Scientist: The target is an ANR family transcriptional regulator from Pasteurellaceae: MDEKEQKHKEVAEKAAETERNGDYEKAARYWTKASLLTAKSAEFNWCNARSQFCQRMATRPFTGASK

The starting design is an 89-residue minibinder: MSEAEKLIRIIAKIYAEAVMKGKKPPDDLMKELIRKLAKEVKDSKEAEELVEKIGEEELKELMSDEDAEELLEFLKQEILYGFKKYFDQ

A model of the two together, with the target as the first chain:
Amino acid sequence: MDEKEQKHKEVAEKAAETERNGDYEKAARYWTKASLLTAKSAEFNWCNARSQFCQRMATRPFTGASK
Amino acid sequence: MSEAEKLIRIIAKIYAEAVMKGKKPPDDLMKELIRKLAKEVKDSKEAEELVEKIGEEELKELMSDEDAEELLEFLKQEILYGFKKYFDQ
Repeated sequence: MDEKEQKHKEVAEKAAETERNGDYEKAARYWTKASLLTAKSAEFNWCNARSQFCQRMATRPFTGASK
Repeated sequence: MSEAEKLIRIIAKIYAEAVMKGKKPPDDLMKELIRKLAKEVKDSKEAEELVEKIGEEELKELMSDEDAEELLEFLKQEILYGFKKYFDQ
């Protein structure tokens, strides 16, 4: 595993930890940073999808009240 | 219903209930459920088709159509990524 992909793994793990702690704004920034540290399209897409999820959770959470 | 359909409904319900409380589902639970789903489908394409059909039905029972469609996309990405990690190991 090269240095960039190792860094990607570390930042993605930090993003996931931050997300588990509920700090979605910070987690989104870590997920975006992780997406820039990989050449693998699946990892890039996943990190960006997770960043978008965290941004949604940080700004306007999902609600079930309307149903 | 098939075991794959049952698993997708469970996954969708767990995901929806967590996000409506401002949380995410526990990572180890999601990984376990996705691994079980992988044993019940031929490939990730079948899983994606079932998520679009069955997962969407479950999510729309729990939240607005707009929220359900948005969450469905996040759920699809988590399942597909989980399949990739499962089959690539």

How does it sit?

Colleague: Every structure and binding outcome here is computed, not measured. The binder's fourth helix lies along target Trp46, Ala49 and Phe53, while binder Val19, Met20, Leu71 and Phe74 gather around target Phe62. The loop after the first helix meets target Glu19, Arg20 and Tyr24, and acidic binder residues pair with target Arg20, Arg50 and Arg56.

Scientist: Binder Lys60 makes a backbone hydrogen bond to target Lys67, and binder Asp67 pairs with target Arg56 and touches Phe62. Does K60I+D67F favour complex formation?

Colleague: It is predicted to disfavour it strongly, and no reliable bound arrangement emerges. Losing the salt bridge may contribute, but the two mutations can't be separated.

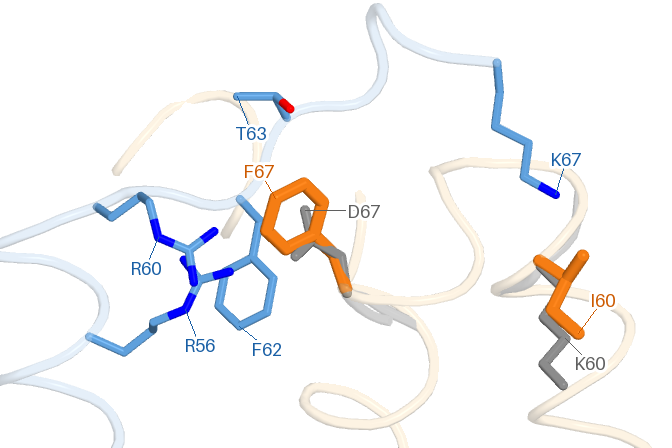
K60I+D67F is overlaid on the earlier pose, with old side chains gray, new ones orange, and target Arg56, Phe62 and Lys67 blue. Only one of the repeated predictions is pictured each time, with dashes for its possible hydrogen bonds; the description keeps to bonds found in a majority of the models.

Scientist: Val19, in the binder's first helix, rests against target Phe53, Met57 and Phe62. Does V19L make it bind better?

Colleague: No, predicted binding is worse. Leucine touches the same three residues, while binder Lys85 loses its salt bridge to target Glu43. The extra bulk may shift how this design sits.

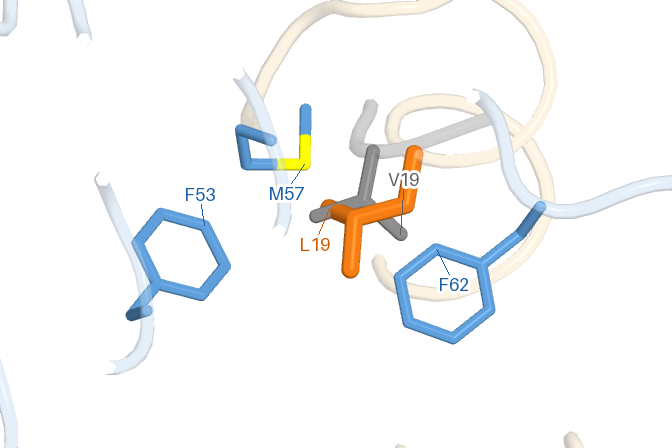
V19L is shown with target Phe53, Met57 and Phe62.

Scientist: Binder Lys24 pairs with target Glu19 but lies near the positive Arg50. Binder Tyr81 hydrogen-bonds to target Glu43 and touches Trp46. Does K24R+Y81R bring stronger binding?

Colleague: No, modelled binding weakens sharply, leaving no dependable pose. Keeping a positive charge near target Arg50 while removing an aromatic contact could explain it.

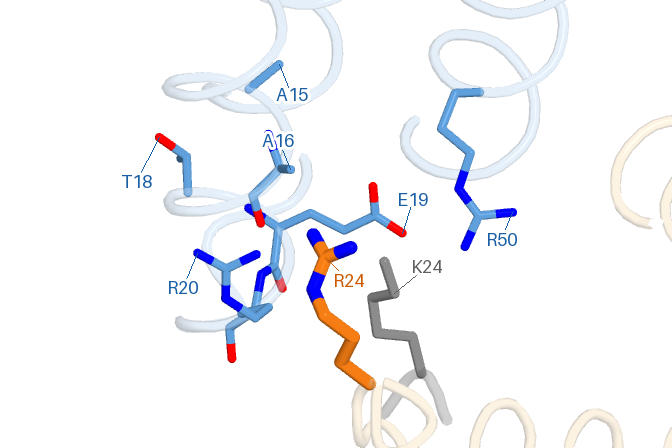
K24R is overlaid on the earlier pose near target Glu19, Arg20 and Arg50.

Scientist: Binder Leu62 grazes target Gly64, and binder Glu78 touches target Trp46 and pairs with Arg50. True or false: L62A+E78Q strengthens binding.

Colleague: False; predicted binding gets weaker. Ala62 and Gln78 keep the same light contact and packing, but the salt bridge goes. So do the links from binder Tyr15 to target Arg50 and binder Asp27 to target Arg20. Both arginines are probably less well held.

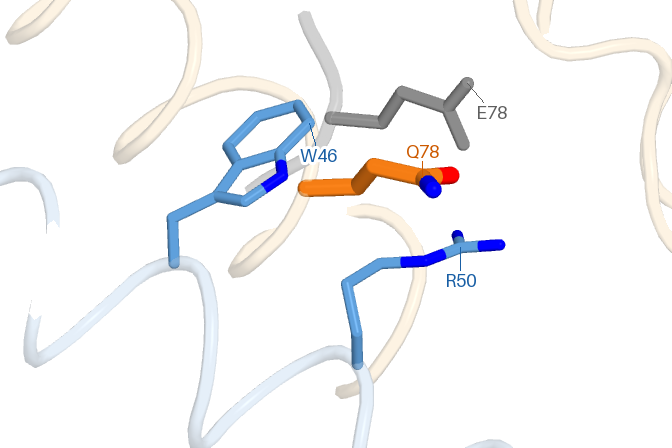
E78Q is shown with target Trp46 and Arg50.

Scientist: Met30, in the binder's second helix, has no lasting target contact, and Leu62, in the third, has very little. Is the complex favoured by M30P+L62K?

Colleague: It is disfavoured in the prediction. Pro30 stays off the target and Lys62 only brushes target Ala65, yet contacts elsewhere rearrange, and binder Tyr15 loses its hydrogen bond. Proline may distort the helix, though its effect isn't isolated.

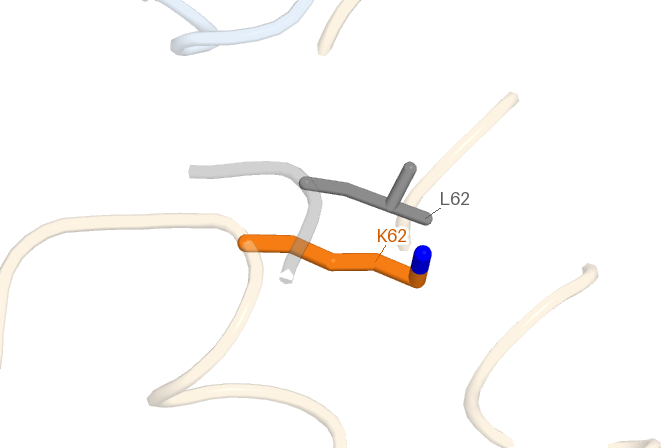
L62K is shown with no target residue close enough to draw.

Scientist: With binder Lys24 between target Glu19 and Arg50, and binder Lys84 against target Ala42, does K24S+K84E make it bind better?

Colleague: Yes, predicted binding goes up, and this becomes the best design so far. Ser24 hydrogen-bonds to target Glu19 and Arg50 and makes a backbone hydrogen bond to target Tyr24, while Glu84 hardly reaches the target. A small, neutral hydroxyl plausibly suits a site between opposite charges, although both mutations may contribute.

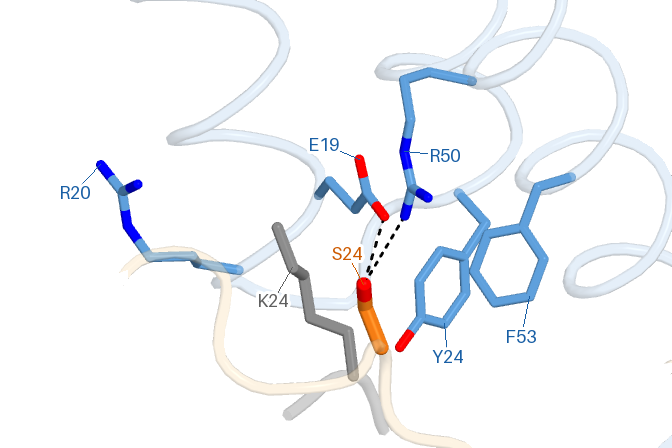
K24S is shown with target Glu19, Tyr24 and Arg50.

Scientist: Binder Glu78 still touches target Trp46 and pairs with Arg50. Does adding E78T give stronger binding than the best design so far?

Colleague: Yes, stronger binding is predicted, and the mutation is kept. Thr78 retains the tryptophan contact and hydrogen-bonds to target Arg50. Unlike the earlier glutamine, it still engages the arginine, which suggests that a well-placed polar group matters more here than charge.

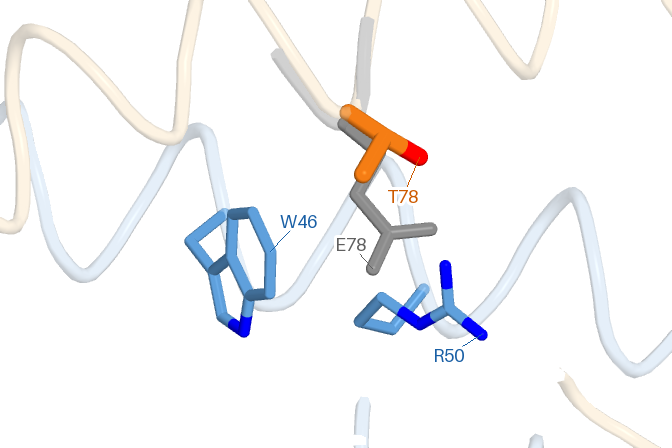
E78T is shown with target Trp46 and Arg50.

Scientist: Binder Phe74 lies against target Gln52, Phe53, Arg56 and Phe62, while binder Tyr86 skims target Trp46. True or false: F74K+Y86W strengthens binding.

Colleague: False; computed binding gets much weaker. Trp86 settles against target Trp46, but Lys74 keeps only target Phe53. The likely cost is replacing a central aromatic ring with a positive charge near target Arg56.

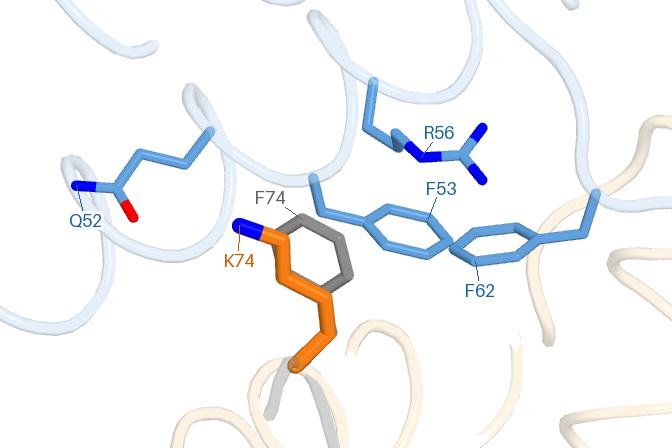
F74K is shown with target Gln52, Phe53, Arg56 and Phe62.

Scientist: Binder Glu70 forms salt bridges with target Arg56 and Arg60, and binder Leu71 touches target Phe62. Does E70K+L71R favour or disfavour the complex?

Colleague: It is predicted to disfavour it heavily, with no trustworthy pose. Two new positive charges probably repel those arginines, and a hydrophobic partner for target Phe62 is removed too.

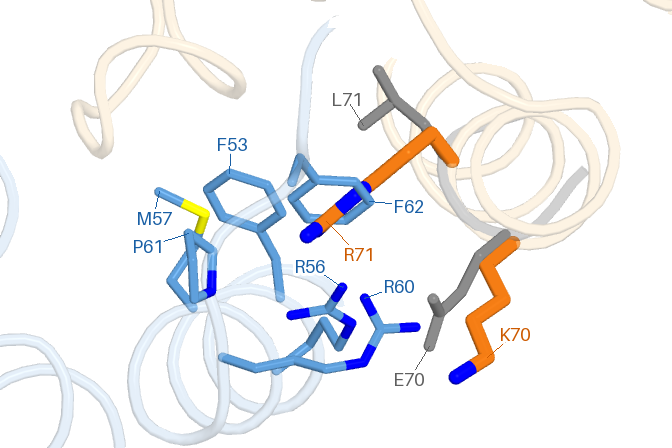
E70K+L71R is overlaid on the earlier pose near target Arg56, Arg60 and Phe62.

Scientist: Binder Ser24 hydrogen-bonds to target Glu19 and Arg50, and binder Tyr86 only just reaches target Trp46. Does S24L+Y86I improve binding?

Colleague: No, it is expected to bind far worse. Leu24 touches more of the target, including Phe53 and Met57, but loses the side-chain hydrogen bonds, and Ile86 makes no lasting contact. Binder Tyr15 and Asp27 also lose their bonds to the target arginines. Extra packing apparently can't replace this polar network.

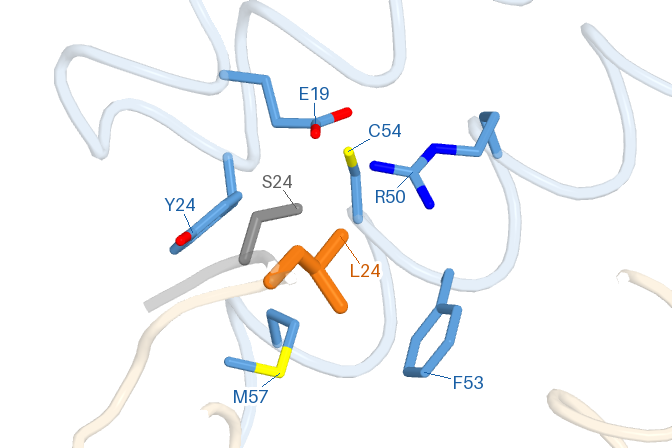
S24L is shown with target Glu19, Tyr24, Arg50, Phe53 and Met57.

Scientist: Binder Leu62 now shares a backbone hydrogen bond with target Ala65, and binder Glu70 pairs with target Arg56 and Arg60. Does L62R+E70Q bring stronger binding?

Colleague: No; predicted binding about matches the best design so far, so neither is kept. Arg62 only brushes target Thr63 and Gly64, and Gln70 hydrogen-bonds to target Arg56. A neutral polar partner seems adequate at position 70.

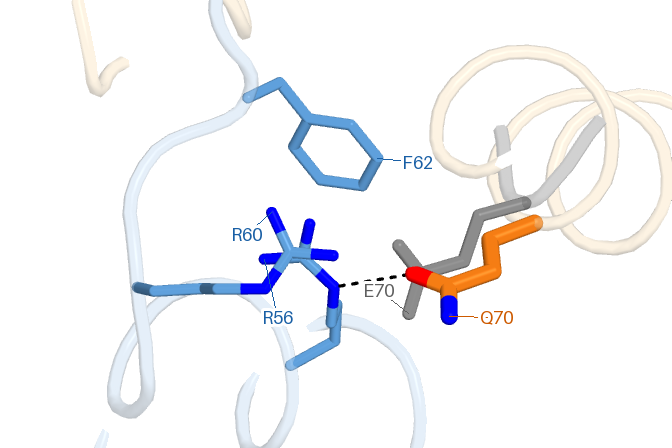
E70Q is shown with target Arg56, Arg60 and Phe62.

Scientist: Binder Val19 touches target Phe53, Met57 and Phe62. Binder Asp67 pairs with target Arg56 and Arg60, touches Phe62 and hydrogen-bonds to Thr63. True or false: V19A+D67L strengthens binding.

Colleague: True, modelled binding improves, and both carry forward. Ala19 touches only target Phe62, while Leu67 lies against target Phe62 and Ala65. Several polar links disappear, including binder Ser24's bond to target Arg50, so the contacts don't fully explain it. Perhaps leucine covers the phenylalanine without the cost of stripping water from a charge.

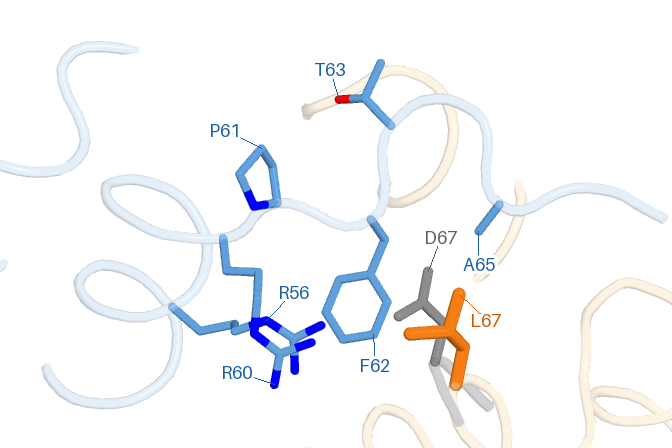
D67L is shown with target Arg56, Arg60, Phe62 and Ala65.

Scientist: Binder Ala19 and Leu71 both rest on target Phe62. Is complex formation favoured or disfavoured by A19L+L71M?

Colleague: Neither; it is about the same in the prediction, and the pair is dropped. Leu19 adds target Phe53 and Met57, and Met71 keeps Phe62, but binder Tyr15 loses target Arg50 and Phe53. Gains and losses may cancel.

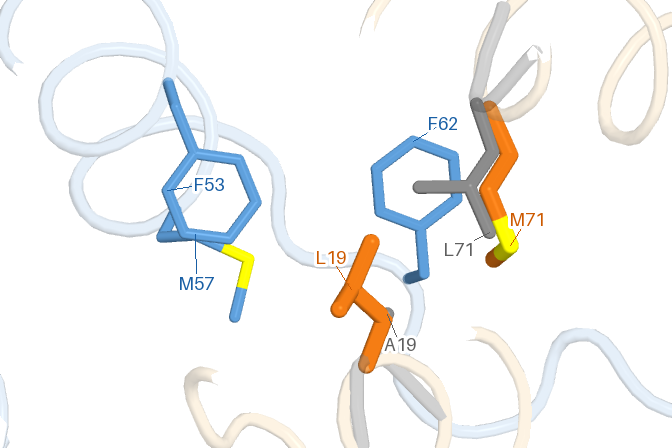
A19L+L71M is shown with target Phe53, Met57 and Phe62.

Scientist: At that same alanine beside target Phe62, does A19H alone make it bind better?

Colleague: No, predicted binding is far worse. His19 touches target Phe53 instead, binder Tyr15 loses both contacts again, and binder Ser24 loses its backbone bond to target Tyr24. A rigid polar ring probably fits this hydrophobic patch poorly.

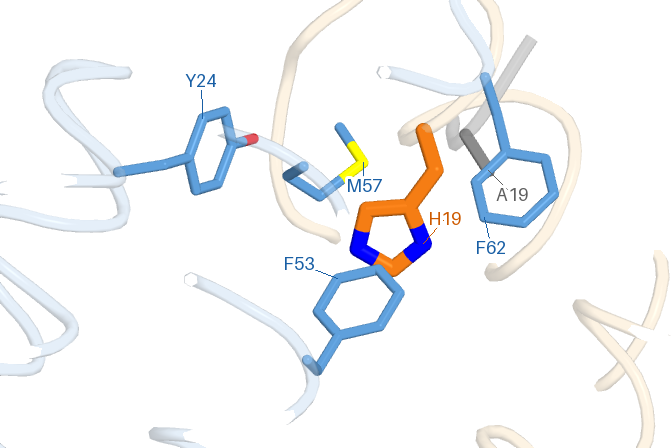
A19H is shown with target Tyr24, Phe53, Met57 and Phe62.

Scientist: Binder Asp27 forms a salt bridge with target Arg20, and binder Gln77 sits against target Ala49. Does D27N+Q77K bring stronger binding?

Colleague: No, computed binding weakens greatly. Asn27 merely grazes target Trp46, and Lys77 hydrogen-bonds to target Gln52. The missing salt bridge is a plausible cause, though the lysine may share responsibility.

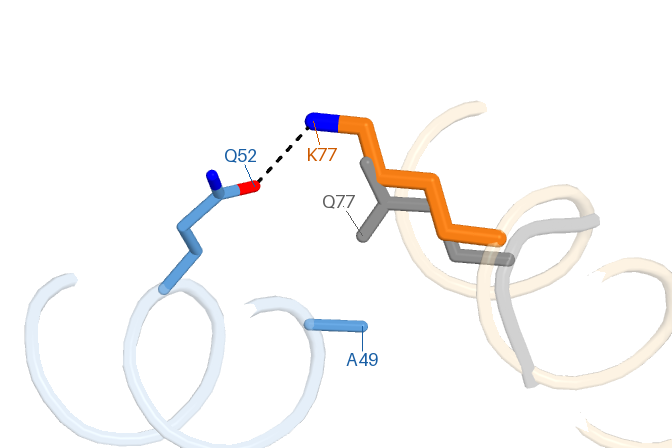
Q77K is shown with target Ala49 and Gln52.

Scientist: Take that Asp27 salt bridge again, along with binder Lys60's backbone bond to target Lys67. True or false: D27S+K60A strengthens binding.

Colleague: False; predicted binding gets much weaker. Neither new residue holds a target contact, binder Tyr15 loses target Arg50, and binder Phe74 loses target Phe62. Both trials removing Asp27 point to its charge mattering, though neither isolates it.

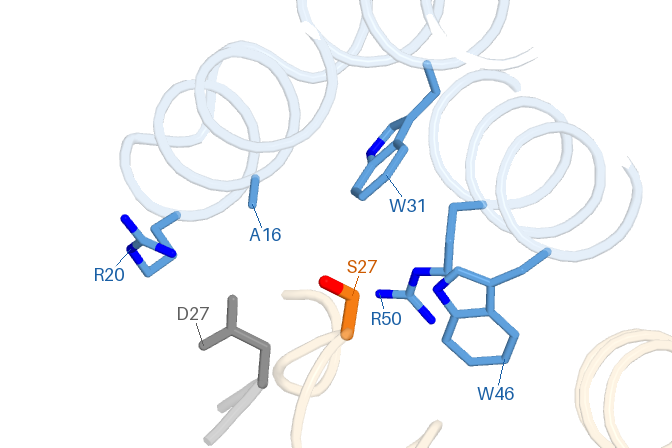
D27S is shown with target Arg20, Trp46 and Arg50.

Scientist: Binder Glu84 rests against target Ala42. Does E84R favour or disfavour the complex?

Colleague: Neither; predicted formation is essentially unaffected, so glutamate stays. Arg84 only skims target Ala42. Tolerance of a reversed charge suggests this position is peripheral, and hints that serine mattered more in K24S+K84E.

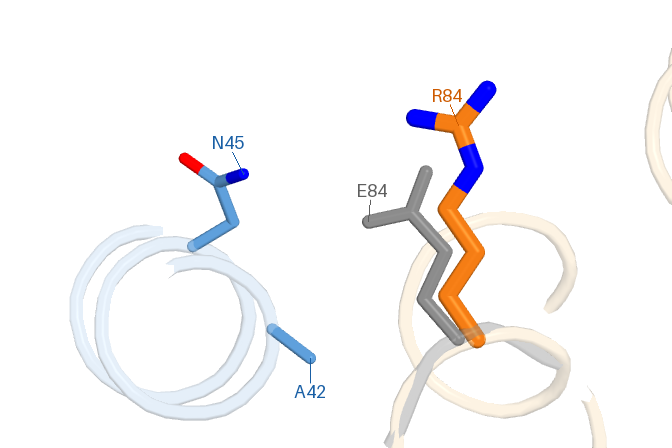
E84R is shown with target Ala42 and Asn45.

Scientist: Which design is best overall?

Colleague: The one carrying V19A+K24S+D67L+E78T+K84E. It is predicted to bind far better than the start, with a confidently modelled interface. Its sequence is: MSEAEKLIRIIAKIYAEAAMKGKSPPDDLMKELIRKLAKEVKDSKEAEELVEKIGEEELKELMSDELAEELLEFLKQTILYGFEKYFDQ

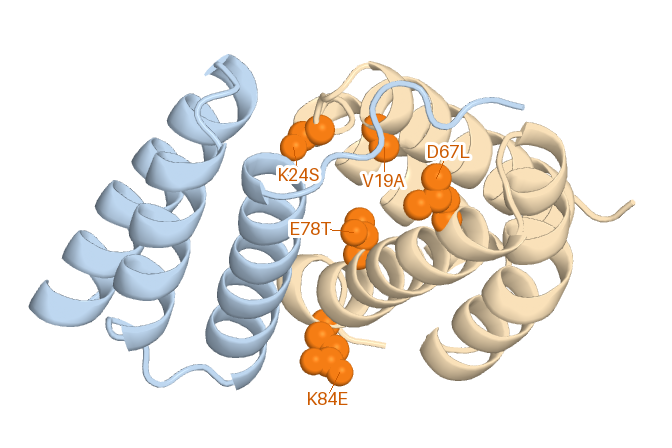
The whole final complex is shown with the target pale blue, the binder pale orange, and side chains that differ from the start as orange spheres.

Scientist: What does this target want from a binder?

Colleague: The predictions favour a hydrophobic centre around target Phe53 and Phe62, built from the binder's aromatic Phe74, aliphatic residues at 67 and 71, and a small residue at 19. Alanine there is supported only together with Leu67.

Around that centre, they favour polar partners for the target's charges: binder Ser24 for target Glu19, binder Tyr15 and Thr78 for target Arg50, binder Asp27 for target Arg20, and glutamate or glutamine at binder position 70 for target Arg56. Binder Thr78 and Tyr81 cover target Trp46, while position 84 accepts either charge.

In the binder, they argue against histidine at 19 and, on the less certain evidence of paired mutations, against bulky residues at 24, losing the acid at 27, proline in the second helix, and positive charges at 70, 71, 74 or 81 facing this arginine-rich surface.